Fitting a helical minibinder to an outer membrane protein from Sphingobacteriaceae

The chemical problem at this site was how to lay helices across a surface built largely of β-strands, where leucines, prolines, glycines and aromatic rings are interspersed with exposed backbone polar groups. A binder has to cover the greasy parts without leaving those groups buried and unpaired. The target was a Sphingobacteriaceae protein annotated as carrying an outer membrane insertion C-terminal signal, and the starting binder had 71 residues, mostly in two helices. Every structure and outcome here was computed, and nothing was measured.

Target sequence: MTNHYKKSIYLFVSLSLLALTARSQSNAVQTKATLFEGVIVAGYVDKGAFINCTGPAIKFSKKPFAVLLGLLPSLRIKKDKVAAAAPQNSVITPNLGVGITAIYKHLAIQVPVYYNTKTSTRDGKWNPGIGIGYKF

Starting binder: ERRRDRDFLAQFLAQFLAQAAAAGLVEEVNNKYHKSGNDDDDKKYIKKILKIFAIVFSGFLKFQEKFQERD

In silico complex, binder last:
Amino acid sequence: MTNHYKKSIYLFVSLSLLALTARSQSNAVQTKATLFEGVIVAGYVDKGAFINCTGPAIKFSKKPFAVLLGLLPSLRIKKDKVAAAAPQNSVITPNLGVGITAIYKHLAIQVPVYYNTKTSTRDGKWNPGIGIGYKF
Amino acid sequence: ERRRDRDFLAQFLAQFLAQAAAAGLVEEVNNKYHKSGNDDDDKKYIKKILKIFAIVFSGFLKFQEKFQERD
């Protein structure tokens, strides 16, 4: 067992604990685990694009605001580093991210984090992104 | 070639299974959770859900490693 999985777990847990601490001062905030909130998000990560519909999350809500913290089953669209004249082979890859989605009425803003697994030449890397979405 | 298609399907299925596992475990916790104004109960609820997410996420990362070249 490598330490990379433990570091990933500790990072996720640490971020979650920080969110819990920040939330402890809020009254009237409703907390509930959800699977789908009707939100679609697209954005930019690691020199490519992503899209997701959020996923399993803890929803912290106080009308008209909500914040989702959880898993982000996503599609990433990654362009290879290929000469500009070459055909653009967008590799669409399913990837599971984690992150925070802030929702105000129909507008969503998301900060996902995706892990690029280890390759033959480099260690794994965490990649934060940024996205904008819409709640139906 | 077809190897890319198989890797895509396998990773997509892994995401689907991760979502299903998370949903099932979350629903089990929700069925046991009693609404209460107690901050300690809410903190315990949140910690259980986050543990489920951490376990599911770790399982996905382990599965994902099987599809890259060895160093």

Each candidate was made from the running best and compared with it. Mutations always refer to the binder.

1. The first candidate was F53→I + E65→F. F53 had packed against the target's F12, P56, A57, G70 and L71, while E65 hydrogen-bonded to the target's Y5. It ranked about the same, and the starting design stayed. Isoleucine kept A57, G70 and L71, and F65 found no stable partner. Either both changes mattered little or their effects cancelled.

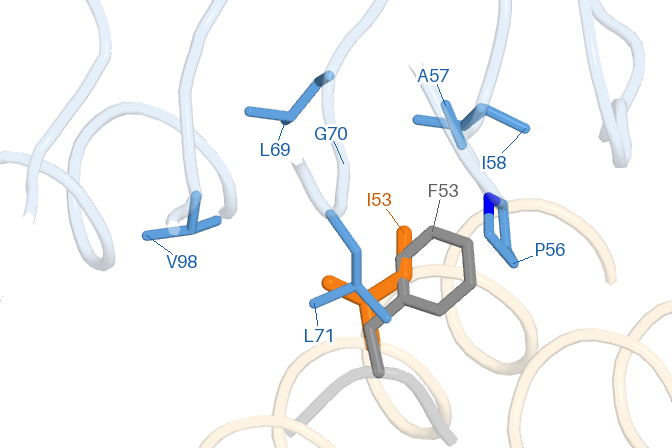
F53→I beside target residues P56, A57, G70 and L71, with the old side chain gray, the new one orange and the target's residues blue. Dashes in these pictures mark polar contacts in a single prediction; the description keeps to bonds found in a majority of the models.

2. In E1→Q + Q19→I, the first residue had no lasting target contact, and Q19 lay on the target's P56 and P73. This candidate ranked higher and became the running best. I19 kept both prolines and added the target's L71 and L96, whereas Q1 stayed uninvolved. Replacing an amide with hydrocarbon in such a nonpolar patch was the likely benefit, although the mutations were not separated.

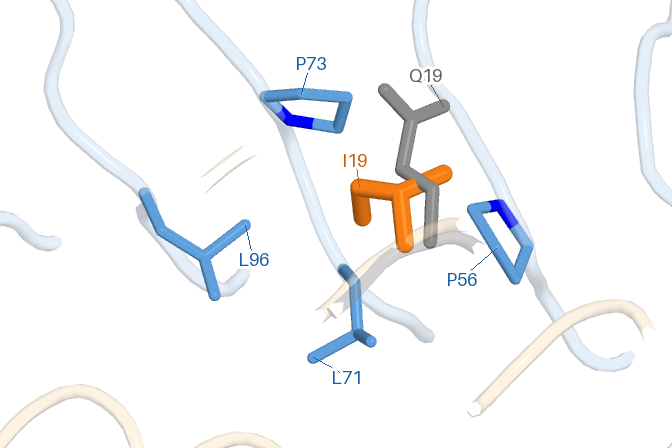
Q19→I with target residues P56, L71, P73 and L96.

3. Y45→F + Q64→S altered two hydrogen-bonding side chains. Y45 had rested on the target's K32 and bonded to the backbone of A33; Q64 had bonded to the backbone of the target's Y115 and touched T117. The result was a far poorer predicted binder and was dropped. F45 still packed against K32 and A33 but lacked the hydroxyl, and S64 only grazed T117. Losing backbone bonds at both ends of the second helix probably explained the fall, in unknown proportions.

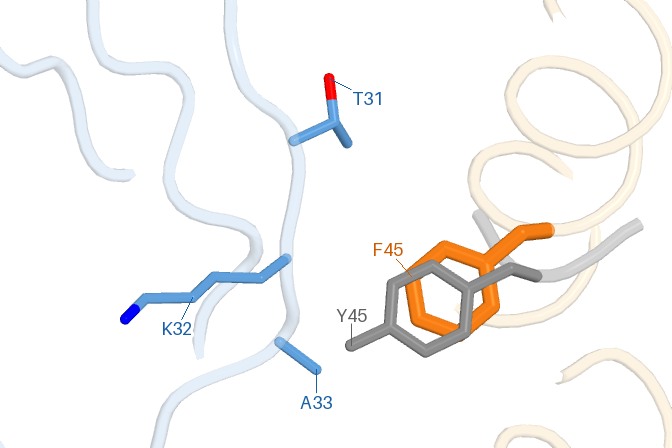
Y45→F with target residues T31, K32 and A33.

4. Next came N30→Q + E65→I. N30 had hydrogen-bonded to the backbone of the target's A33, and E65, in this model, to the target's Y115. The pair ranked lower and was not kept. Q30 scarcely reached A33, I65 met Y115 through packing alone, and the binder's Q64 lost its backbone bond too. Again the likely cost was polar anchoring, though neither mutation could be singled out.

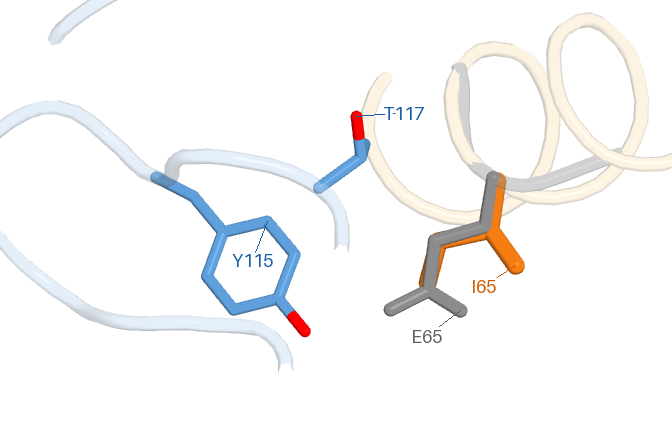
E65→I with target residues Y115 and T117, the old binder laid onto the new pose.

5. Q15→M + Y45→L changed one residue in each helix. Q15 had touched the target's P73, N95 and L96 and bonded to the backbone of S74 and L96, while Y45 held the target's K32 and A33. The ranking hardly moved, so the running best stood. M15 packed on P73, P94 and N95, and L45 kept only K32. Giving up those hydrogen bonds without a net penalty suggested that something compensated, perhaps methionine's fit against the prolines.

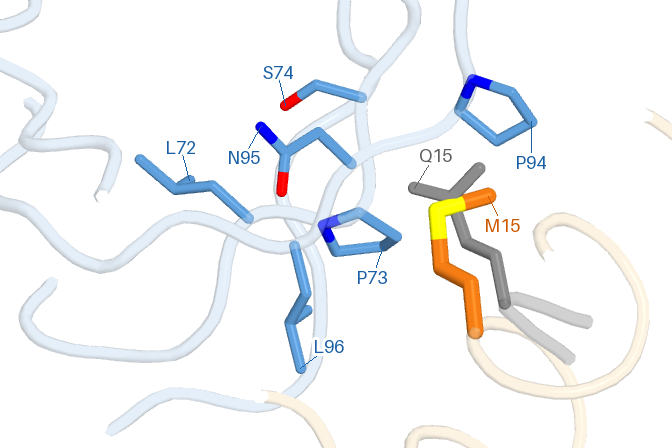
Q15→M with target residues P73, S74, P94, N95 and L96.

6. Y45→L + Q68→E again replaced the tyrosine that met the target's K32 and A33, along with a glutamine that leaned on the target's T117. This candidate ranked worse and was set aside. L45 had no steady contact at all, while E68 gained a hydrogen bond to T117. The binder's Q64 also lost its bond to the target's Y115 backbone, and the new bond apparently did not repay these losses.

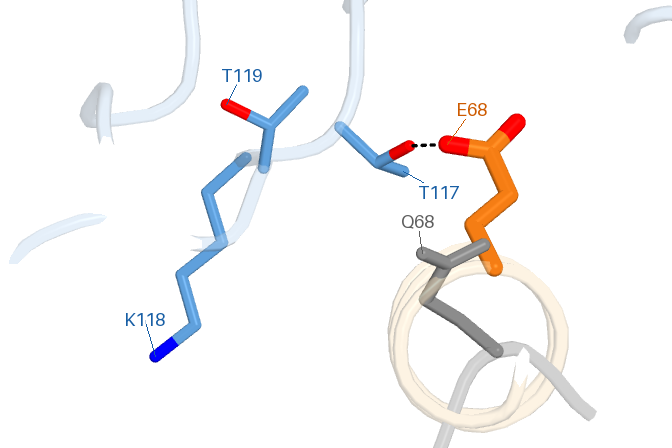
Q68→E with target residues T117, K118 and T119.

7. Q15→M was then made alone, removing the amide that sat by the target's P73 and N95 and bonded to the S74 and L96 backbone. It was a better predicted binder and became the running best. Methionine again lay on P73, P94 and N95. Its flexible, nonpolar chain probably suited the proline rings better than glutamine, whose hydrogen bonds had to repay the cost of shedding water. By implication, Y45→L had cancelled this gain in candidate 5.

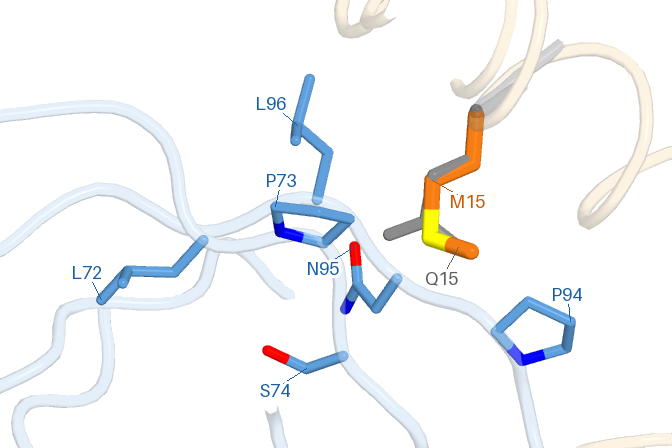
Q15→M with target residues P73, S74, P94, N95 and L96.

8. M15→W + F57→H replaced that methionine, on the target's P73, P94 and N95, and a phenylalanine spanning the target's L71, L96, G97, V98 and W126. The candidate ranked lower and was discarded. W15 extended to S74 and L75 and bonded to the N95 backbone, and H57 bonded to the L96 backbone. However, the binder's I19 lost the target's P56, L71 and L96. The bulky indole may have pried that patch apart, or histidine may have been too polar for its surroundings.

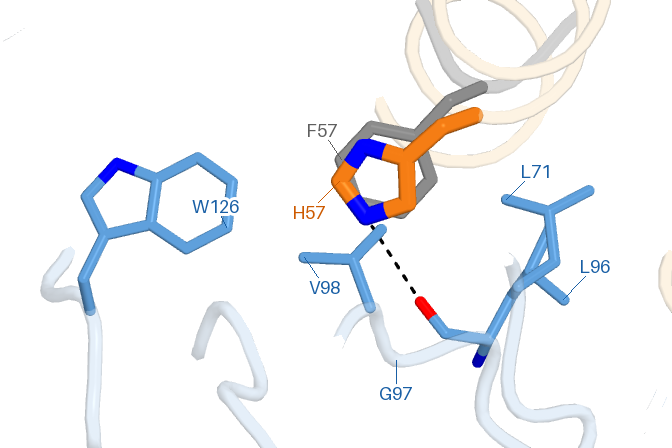
F57→H with target residues L71, L96, G97, V98 and W126.

9. In F8→Q + E27→D, F8 had covered the target's I92 and P94, and E27 had no regular partner. The change gave a poorer predicted binder, which was not carried forward. Q8 traded that packing for a hydrogen bond to the I92 backbone, and D27 remained out of contact. Uncovering a nonpolar patch was the likelier cost, though aspartate also forms helices less readily than glutamate.

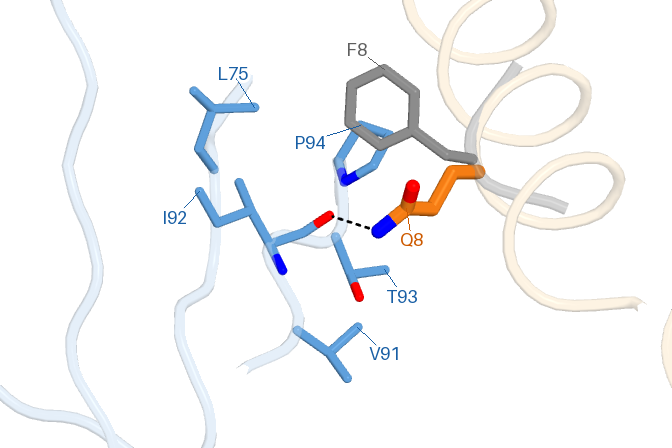
F8→Q with target residues L75, I92 and P94.

10. Q11→L changed a residue that packed on the target's P94. The ranking was essentially unchanged, and glutamine stayed. Leucine touched the same proline, and a few contacts gained elsewhere brought no evident benefit. Extra hydrocarbon seemed to offer little here, perhaps because it reached no new nonpolar partner.

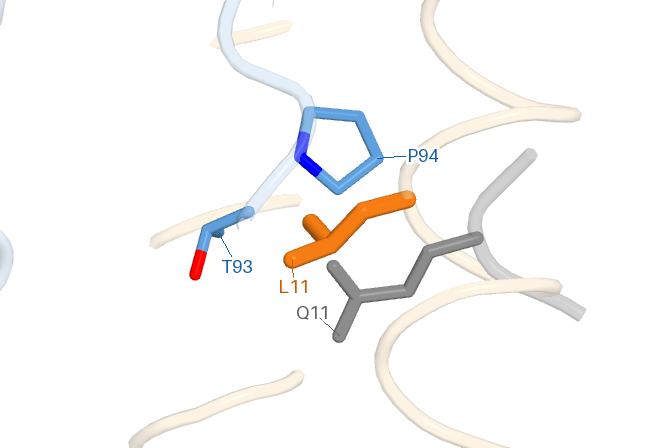
Q11→L with target residues T93 and P94.

11. F53→I + L61→A shrank two side chains of the second helix. F53 had covered the target's P56, A57, G70 and L71, and L61 had met the target's Y115 and W126. This ranked better and took over as the running best. I53 retained all but P56, A61 only brushed Y115 and T117, and the binder's V56 picked up the target's L71. Less bulk may have let the helix settle against the strands. F53→I had shown no gain in candidate 1, but its partner mutation and background differed, so credit remained with the pair.

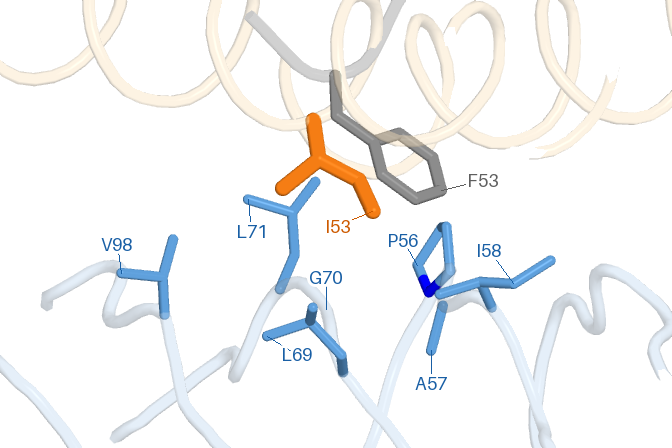
F53→I with target residues P56, A57, G70 and L71.

12. F12→M + F60→L exchanged two aromatic rings, F12 on the target's P94 and F60 on the target's N95 and L96. The candidate ranked far lower and was rejected. No reliable bound arrangement was predicted, so there were no new contacts to read. The rings had met consecutive target residues from different helices, and one or both may have been bracing the binder's fold as well as its interface.

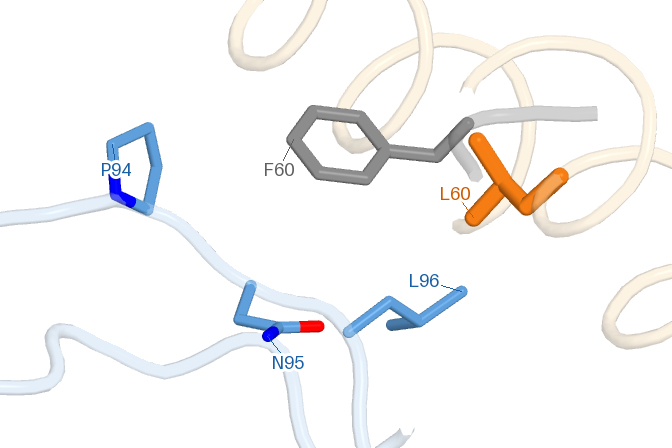
F60→L with target residues P94, N95 and L96.

13. D39→E lengthened an acidic side chain that had no consistent target contact. It ranked level with the running best, which was retained. Glutamate just skimmed the target's S24, as might be expected of a peripheral position where the same charge served at either length.

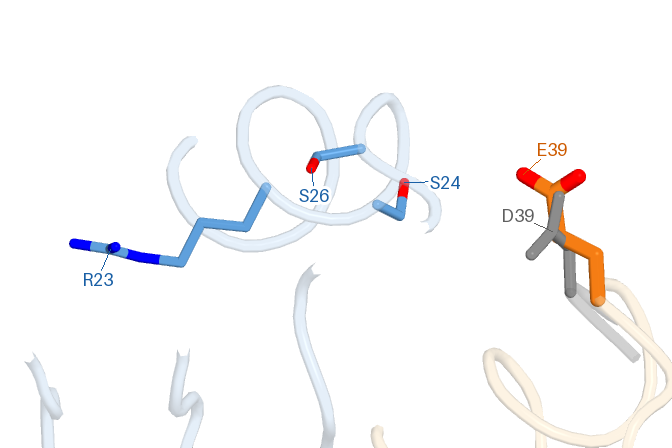
D39→E with target residues R23, S24 and S26.

14. With F57→V + Q68→A, the ring being replaced lay across the target's L96, G97, V98, Y115 and W126, while Q68 made only glancing contacts around the target's T117 and K118. The outcome was a better predicted binder and a new running best. V57 touched just V98 and W126, and A68 grazed T117. Meanwhile the binder's A61 gained W126, and its E65 packed against and hydrogen-bonded to Y115. A smaller nonpolar residue plausibly let these neighbours approach, though helix-favoring alanine may also have contributed.

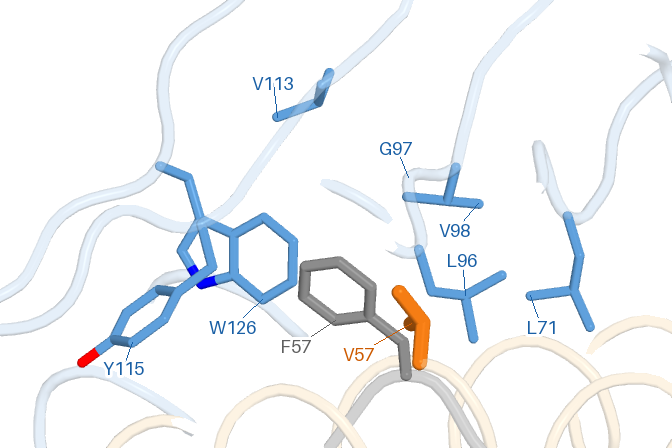
F57→V with target residues L96, G97, V98, Y115 and W126.

15. R4→H replaced an arginine that formed a salt bridge with the target's D80. There was no real change in rank, and arginine was kept. Histidine lost the bridge and made only marginal contact with the target's V91. An ion pair near the end of a helix, probably well exposed to water, seemed to be worth little.

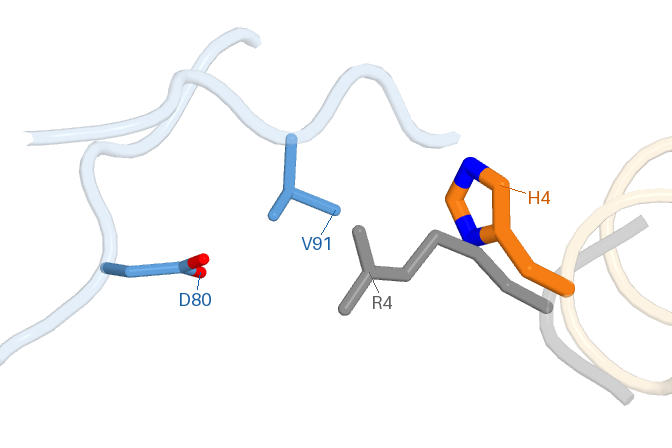
R4→H with target residues D80 and V91.

16. N30→Q + S58→L combined the asparagine bonded to the target's A33 backbone with a serine that had no steady contact. It ranked worse, leaving the running best in place. Q30 kept the bond and packed on A33, and L58 reached the target's W126, so the contacts did not explain the decline. N30→Q had now appeared in two lower-ranking candidates, but never alone.

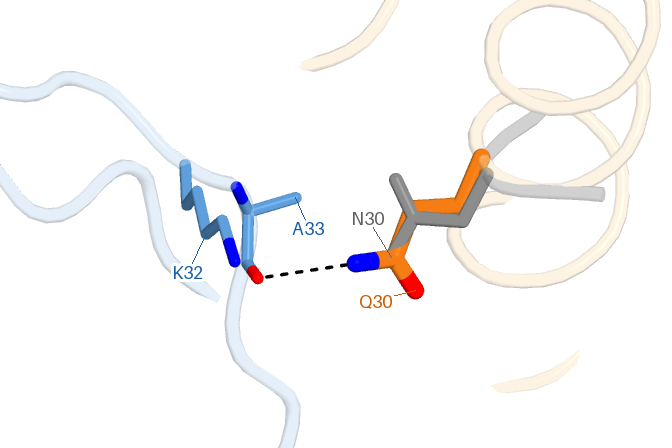
N30→Q with target residues K32 and A33.

17. R4→H + E65→D again changed the partner of the target's D80, together with a glutamate that touched the target's Y115 and T117 and hydrogen-bonded to Y115 and the K118 backbone. The candidate ranked about equally and was not adopted. H4 had no lasting contact, while D65 preserved both hydrogen bonds. The shorter acid apparently did the same job.

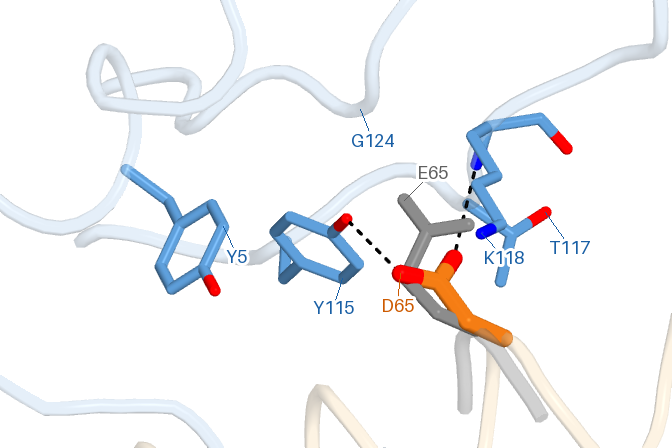
E65→D with target residues Y115, T117 and K118.

18. I49→P changed a residue in the second helix that packed against the target's A33 and I58. It ranked far worse and was abandoned. Proline still touched both, but the binder's Y45 lost its bond to the A33 backbone. Proline lacks the amide hydrogen that would normally bond to the carbonyl of residue 45, so it probably distorted the helix and displaced the tyrosine.

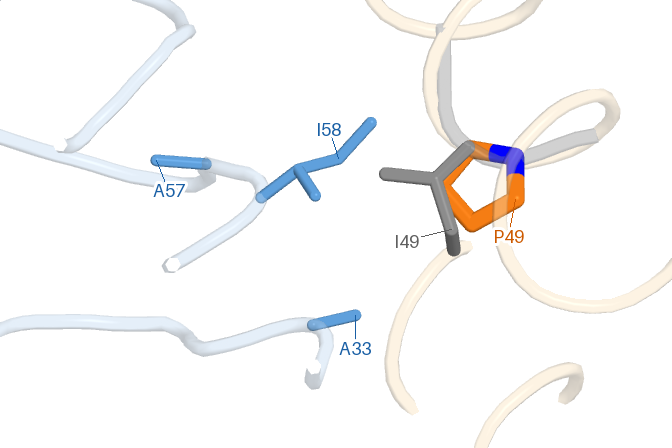
I49→P with target residues A33, A57 and I58.

The best design overall was candidate 14, carrying E1→Q + Q15→M + Q19→I + F53→I + F57→V + L61→A + Q68→A. It ranked far higher than the start, and its interface was predicted with confidence.

Final binder: QRRRDRDFLAQFLAMFLAIAAAAGLVEEVNNKYHKSGNDDDDKKYIKKILKIIAIVVSGFAKFQEKFAERD

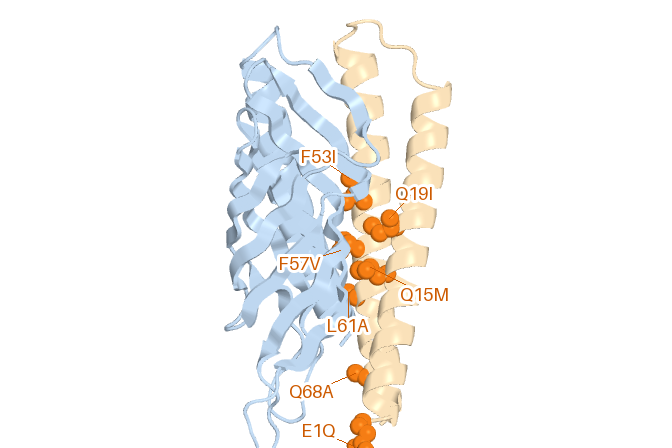
The final complex, with the target pale blue, the binder pale orange and the side chains that differ from the start as orange spheres.

The predictions favored nonpolar cover over the target's P56, L71, P73, P94 and L96. From the first helix, that meant flexible methionine at 15, the only gain isolated by a single mutation, and isoleucine at 19. They also favored keeping the binder's aromatic F8, F12 and F60 along the target's stretch from I92 to L96. Where the second helix crossed the target's G70, V98, Y115 and W126, they preferred compact hydrocarbon, with isoleucine at 53, valine at 57 and alanine at 61, although each arrived in a pair.

Around this core, the higher-ranking models kept the binder's Y45 and N30 bonded to the target's A33 backbone, glutamine at 64, and an acid of either length at 65 beside the target's Y115 and K118. Binder positions 4, 11 and 39 tolerated the changes tried. The predictions argued most directly against proline at 49 and, from paired mutations, against removing the Y45 hydroxyl, replacing F12 and F60 together, or putting polar side chains at 8 and 57. More contacts did not reliably make a better predicted binder, and their placement appeared to matter more than their number.